The target was a VRR-NUC domain-containing protein.

Target sequence: MRESQIEKALVQQVKALGGEVRKVKWIGRNSAPDRLVMIKGNSFWAELKAPGEKPTPAQAREHERMRNMGQRIEVIDSIEQIQDLLK

Starting binder sequence: SPPPKTPEEAAEQLRRLARALGVPGLLPLADLHVFLMRQNAVYPPDDPDDPEAEEARRIPARYARRLARHGLIIEPADGSPPPNQ

Co-folded model of the target and the binder:
């Protein structure tokens, strides 16, 4: 399974719920999450990974900083996770 | 803090993040969030009968310019073409 398959499943399931997914490039902040999922009542930032890959230490630190500021951050490395994350 | 329940609450959380991180590009991103959720309420994003509806949901050029001016590049996640210039 590849990250691109996970992304396609995420986009498809989010669109079915009336939402949007966008890639986000943060100039000068390479460790920030690279997707924003916008759904009424369930918006969150996503870091997509190939199966079994984990955030780098720099990514994990940036995720925690953003969570402390009230953001929901999800790391997605499987299609099976998506349904529960969108509930 | 509880997760945001409305697009407006999510946008306010993004504005707080913009101030806390010193990333002003998150301000127009918060505006875009509200815009897209309002637009999708009118034009459902999975309507197969209107291929032009997908184009209407693209990022308006003024948001893209504001975001890029402040260090955020926003693209469709599924490889759709970038907004028209």
């Amino acid at each position: 399974m590849r990250e691109s398959q996970i992304e396609k499943a995420l986009v498809q399931q989010v669109k079915a719920l009336g939402g949007e997914v966008r890639k986000v490039k943060w100039i000068g902040r390479n460790s920030a999450p690279d997707r924003l999922v916008m759904i009424k009542g369930n918006s969150f930032w996503a870091e997509l990974k190939a199966p079994g890959e984990k955030p780098t230490p720099a990514q994990a630190r940036e995720h925690e900083r953003m969570r402390n500021m009230g953001q929901r951050i999800e790391v997605i490395d499987s299609i099976e996770q998506i349904q529960d994350l969108l509930k | 803090s509880p997760p945001p329940k409305t697009p407006e609450e999510a946008a306010e959380q993004l504005r707080r993040l913009a101030r806390a991180l010193g990333v002003p590009g998150l301000l127009p991103l918060a505006d875009l969030h509200v815009f897209l959720m309002r637009q999708n309420a009118v034009y459902p994003p999975d309507d197969p009968d209107d291929p032009e509806a997908e184009e209407a949901r693209r990022i308006p050029a003024r948001y893209a310019r504001r975001l890029a001016r402040h260090g955020l590049i926003i693209e469709p996640a599924d490889g759709s073409p970038p907004p028209n210039q």

All the structures and outcomes here came from a model's predictions, and none was measured in an experiment.

## Round 1: M37E

The first mutation, M37E, put a charge in the binder's second helix, where Met37 had rested against the target's Gly19, Glu20, Met38 and Ile39. The variant ranked far worse than the start, which remained the working design. The model could not place it confidently on the target. Glutamate probably sacrificed nonpolar contact while bringing a negative charge near the target's Glu20.

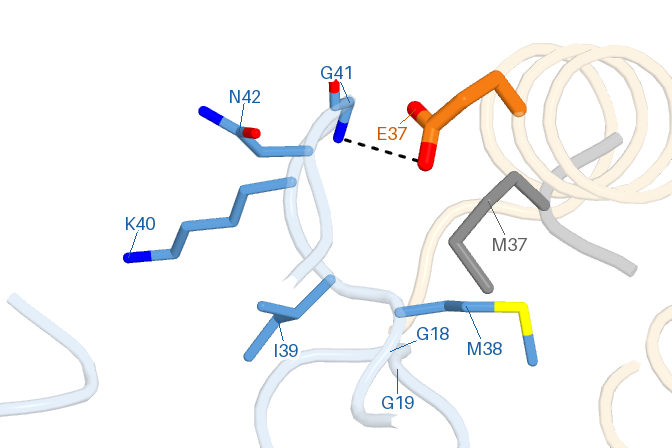
M37E, with the old side chain in gray, the new one in orange and target residues, including Gly19, Met38 and Ile39, in blue. Throughout, dashed lines are the polar contacts of just the one model drawn; only those that persist from model to model count as bonds in the text.

## Round 2: Q13N

Q13N shortened Gln13 in the binder's first helix, a residue whose backbone hydrogen-bonded to the target's Gln71. This was predicted to weaken binding. Asparagine kept that bond, but the binder's Asp78 lost its contact with target Val11 and its salt bridge to target Lys15. Nothing at the mutated site explained those losses.

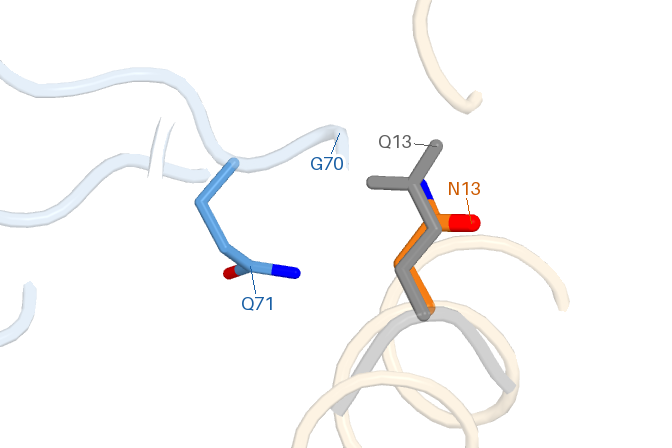
Q13N beside the target's Gly70 and Gln71.

## Round 3: Q13Y/L21M

Next came Q13Y/L21M, both in the first helix. Binder Gln13 had its backbone bond to target Gln71, and binder Leu21 lay against target Arg65 and Met69. By the score, the pair was far inferior to the working design. No reliable complex emerged, so the fault could have lain with the bulky tyrosine, the more flexible methionine or both.

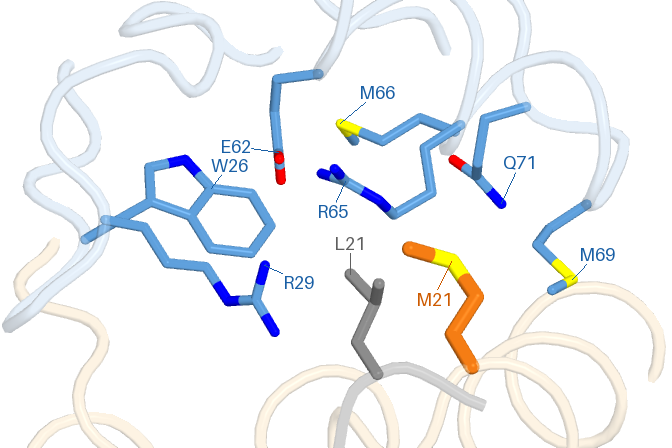
L21M among target residues including Trp26, Arg29, Arg65 and Met69.

## Round 4: G71Q/I74A

G71Q/I74A altered the binder's strand and the loop leading into it. Its Gly71 had made a backbone-to-backbone hydrogen bond with target Ile27, and its Ile74 had touched target Arg22 and Val24. This variant was predicted to bind far worse, and its placement was uncertain. Glutamine may have restricted the loop, and alanine may have left a gap, but their effects could not be separated.

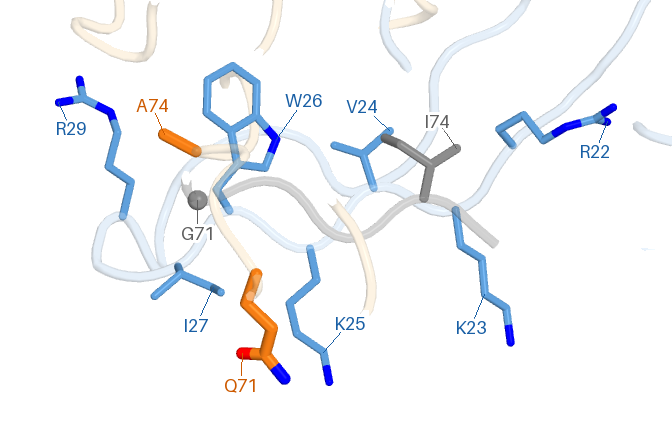
G71Q/I74A laid onto the earlier design's pose, near the target's Arg22, Val24 and Ile27.

## Round 5: L21G/A77Q

L21G/A77Q removed the leucine side chain that met the target's Arg65 and Met69, and enlarged a loop alanine that met the target's Val21 and Arg22. The result ranked far worse, with no dependable binding geometry. Glycine offers little nonpolar surface and tends to loosen helices, although crowding by the glutamine could also have contributed.

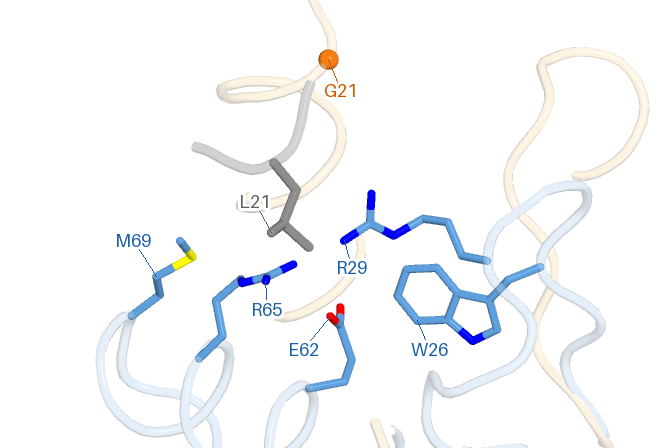
L21G laid onto the earlier design's pose, with the target's Trp26, Arg29, Arg65 and Met69.

## Round 6: Q39R

Q39R changed a glutamine in the binder's second helix that had no consistent contact with the target. The mutation was predicted to strengthen binding, and this variant became the working design.

The arginine made no lasting contact either. Elsewhere, binder Asp46 gained a salt bridge to target Lys15, and binder Ala77 a backbone hydrogen bond with target Val21. The binder's Asn40 lost its packing against target Glu20, its Arg57 lost a salt bridge to that same residue, and its Ile74 left target Arg22. The benefit was presumably indirect.

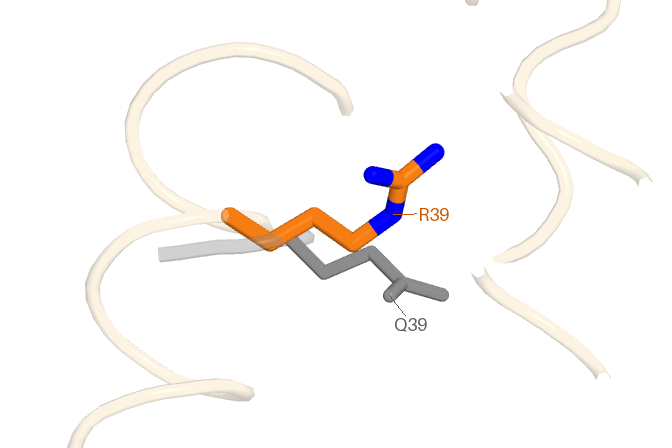
Q39R, with no target residue near enough to be drawn.

## Round 7: L72V

In the binder's strand, L72V shortened a leucine that leaned on the target's Trp26. The variant was inferior by the score and was set aside. Valine only grazed target Val24 and Lys25. Binder Leu26 also lost target Trp45, while binder Ala10 picked up target Asn42. Reduced contact with the two tryptophans may have been the cost in this background.

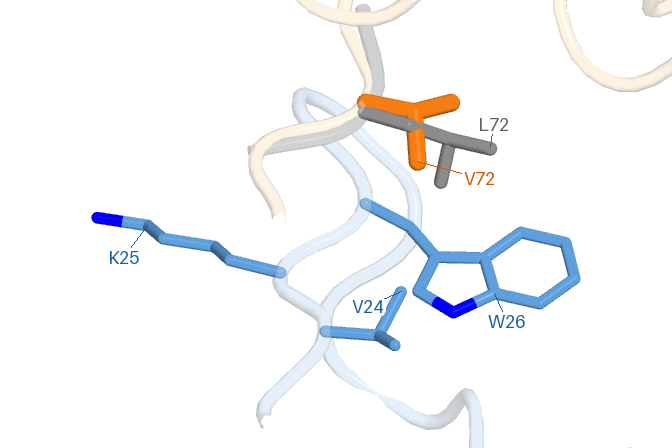
L72V next to the target's Val24, Lys25 and Trp26.

## Round 8: L17M/I74L

L17M/I74L made two nonpolar substitutions. In the first helix, binder Leu17 had nestled among target Met66, Met69 and Gln71, while in the strand binder Ile74 touched target Val24. Together the mutations were predicted to weaken binding greatly.

The new leucine kept the Val24 contact, but the new methionine reached only Gln71, and binder Leu21 lost a contact with target Arg29. That suggested poorer seating of the first helix, though neither mutation was tested alone.

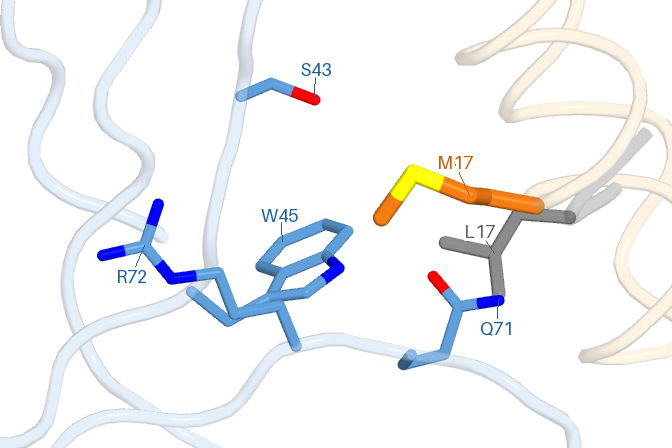
L17M, with the old binder laid onto the new pose, near the target's Ser43, Trp45, Gln71 and Arg72.

## Round 9: L36Y/P45E

L36Y/P45E replaced a second-helix leucine that contacted the target's Glu20 and Met38, and a loop proline that contacted the target's Lys15 and Gly18. The pair ranked far worse than the working design. The model found no convincing arrangement for the complex. Perhaps the tyrosine was too large, or the loop needed proline's stiffness.

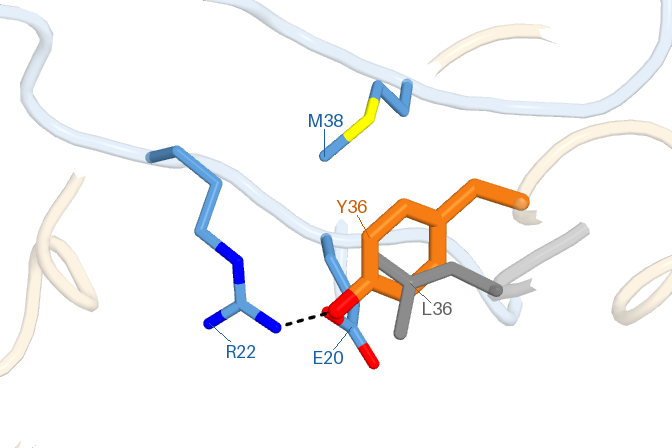
L36Y with the target's Glu20, Arg22 and Met38.

## Round 10: L21W/A77V

L21W/A77V enlarged two binder residues: Leu21, by then against target Arg29 and Met69, and Ala77, which touched target Val21 and Arg22 and shared a backbone bond with the former. Predicted binding was far worse.

Tryptophan contacted the target's Met66 and Met69 but not Arg29. Valine added target Glu7 and Val11 but lost the backbone bond. The extra bulk may have shifted the binder, with either mutation possibly responsible, so new contacts did not mean a better fit.

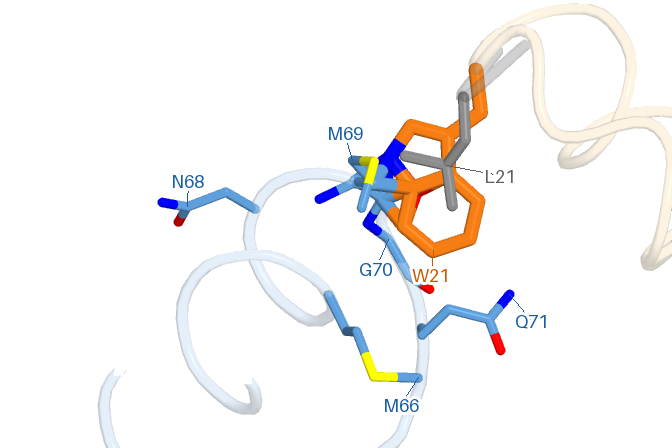
L21W, with the old binder laid onto the new pose, near the target's Met66, Met69 and Gln71.

## Round 11: V42A/L67A

V42A/L67A trimmed residues in the binder's second and third helices, neither of which steadily touched the target. This variant was superior by the score, and both mutations joined Q39R in the working design.

Neither alanine engaged the target. However, binder Ala10, Leu72 and Ile74 gained contacts with target Asn42, Val24 and Arg22, respectively. The salt bridge and backbone bond gained in round 6 disappeared, as did binder Pro45's contact with target Gly18. Alanine's preference for helices might have helped the fold, but the contacts gave no clear explanation.

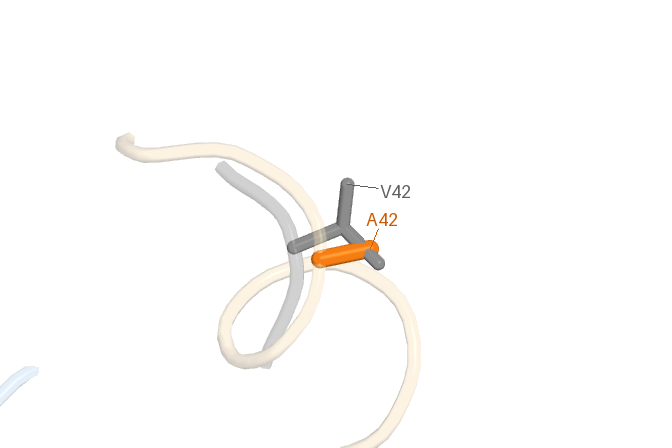
V42A, with no target residue within drawing range.

## Round 12: G71Y

G71Y placed an aromatic ring on the binder's loop glycine, whose backbone bonded to that of target Ile27. It ranked far worse, and the model could not settle on a bound position. As may have happened in round 4, a side chain probably crowded this spot or disfavored a backbone shape that glycine adopts easily.

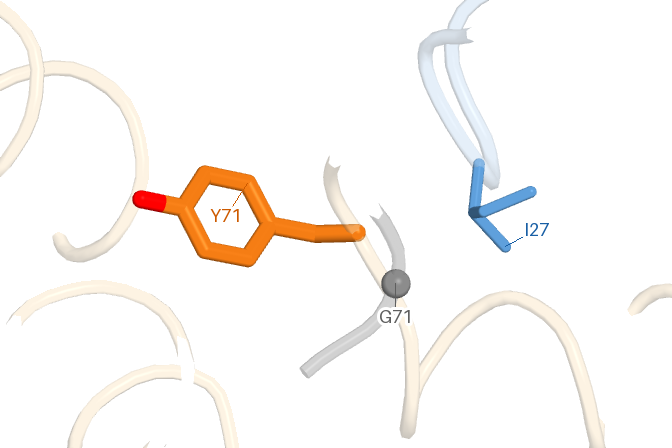
G71Y beside the target's Ile27.

## Round 13: P60E

P60E replaced a proline in the binder's third helix that lacked any regular partner on the target. The variant was predicted to bind better and became the working design.

Glu60 lay against target Arg22 and formed a salt bridge with it. Binder His33 gained a hydrogen bond to target Ser43, while binder Pro7 and Ala10 lost target Gly41 and Asn42, respectively. The charge pairing likely helped, and removing a proline may also have steadied the helix.

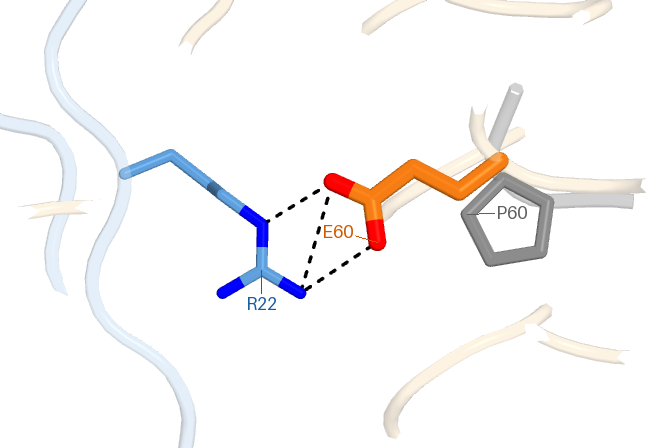
P60E with the target's Arg22.

## Round 14: D78E

D78E lengthened a binder loop aspartate that touched target Glu7 and hydrogen-bonded to it through the backbone, leaving two negative charges close together. The ranking hardly moved, so aspartate stayed. Glutamate kept those interactions and also reached target Lys8, but presumably did nothing to relieve the repulsion.

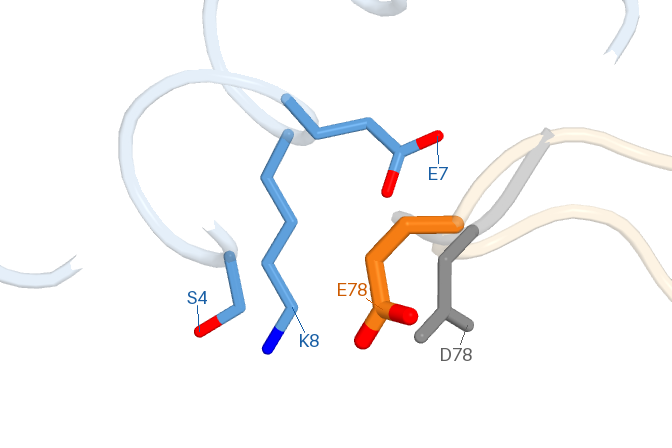
D78E near the target's Ser4, Glu7 and Lys8.

## Round 15: L72V

L72V returned in the updated working design, where binder Leu72 touched both Val24 and Trp26 of the target. Predicted binding was essentially unchanged, and leucine was retained. Valine again only brushed target Val24 and Lys25. This time, though, binder Leu26 kept target Trp45 and binder Leu29 gained target Val24, which may explain the difference from round 7.

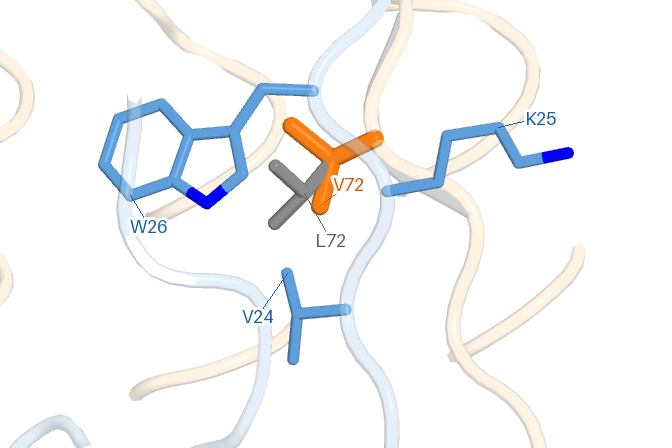
L72V alongside the target's Val24, Lys25 and Trp26.

## Round 16: P3E

P3E changed a loop proline near the binder's amino terminus that had no persistent target contact. It ranked about level with the working design and was not kept. The glutamate formed a salt bridge with target Arg72, but such a pair on a potentially mobile tail may be worth little.

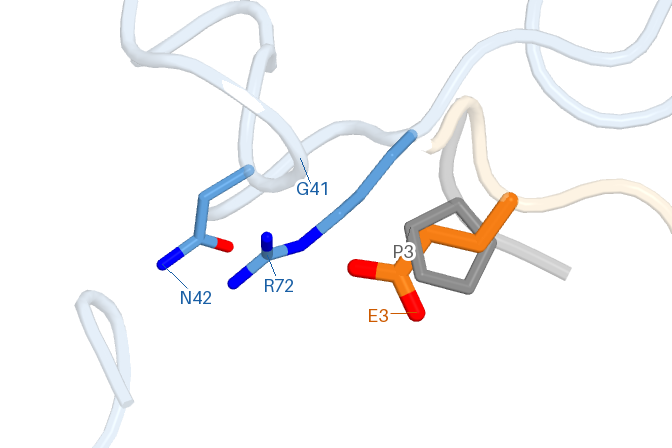
P3E near the target's Gly41, Asn42 and Arg72.

## The final design and what the predictions favored

The best design overall carried Q39R/V42A/P60E/L67A. It ranked far better than the start, and its interface was predicted with confidence.

Final binder sequence: SPPPKTPEEAAEQLRRLARALGVPGLLPLADLHVFLMRRNAAYPPDDPDDPEAEEARRIEARYARRAARHGLIIEPADGSPPPNQ

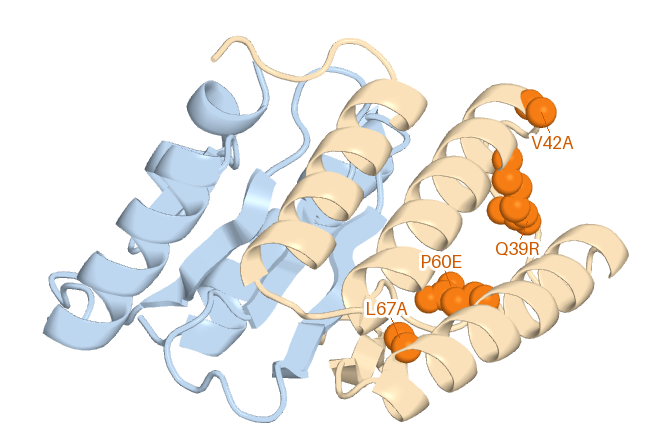
The whole final complex, with the target in pale blue, the binder in pale orange and side chains that differ from the start as orange spheres.

The predictions favored a broad nonpolar face of moderately sized side chains. The binder's Leu17, Ala20 and Leu21 covered target Met69, and its Leu14, Val23, Leu26 and Leu29 lay across target Trp26 and Trp45. Its Leu36 and Met37 met target Met38. Alongside, the backbones of binder Gly71, Ile73 and Glu75 paired with those of target Ile27, Lys25 and Lys23.

Polar side chains completed the modelled interface, with binder His33 bonding to target Ser43, binder Asn40 to target Gly18 and Glu20, and an acid at binder position 60 pairing with target Arg22. Away from direct contact, the predictions preferred arginine at binder position 39 and alanines, tested together, at 42 and 67.

They argued against glutamate at binder position 37, asparagine at 13 and replacing Gly71. Changes at binder positions 17, 21, 36, 45, 74 and 77 also fared badly, though only ever in pairs, and shortening Leu72 brought no gain. Overall, the predictions favored preserving the nonpolar fit and backbone pairing while adjusting the helices around them.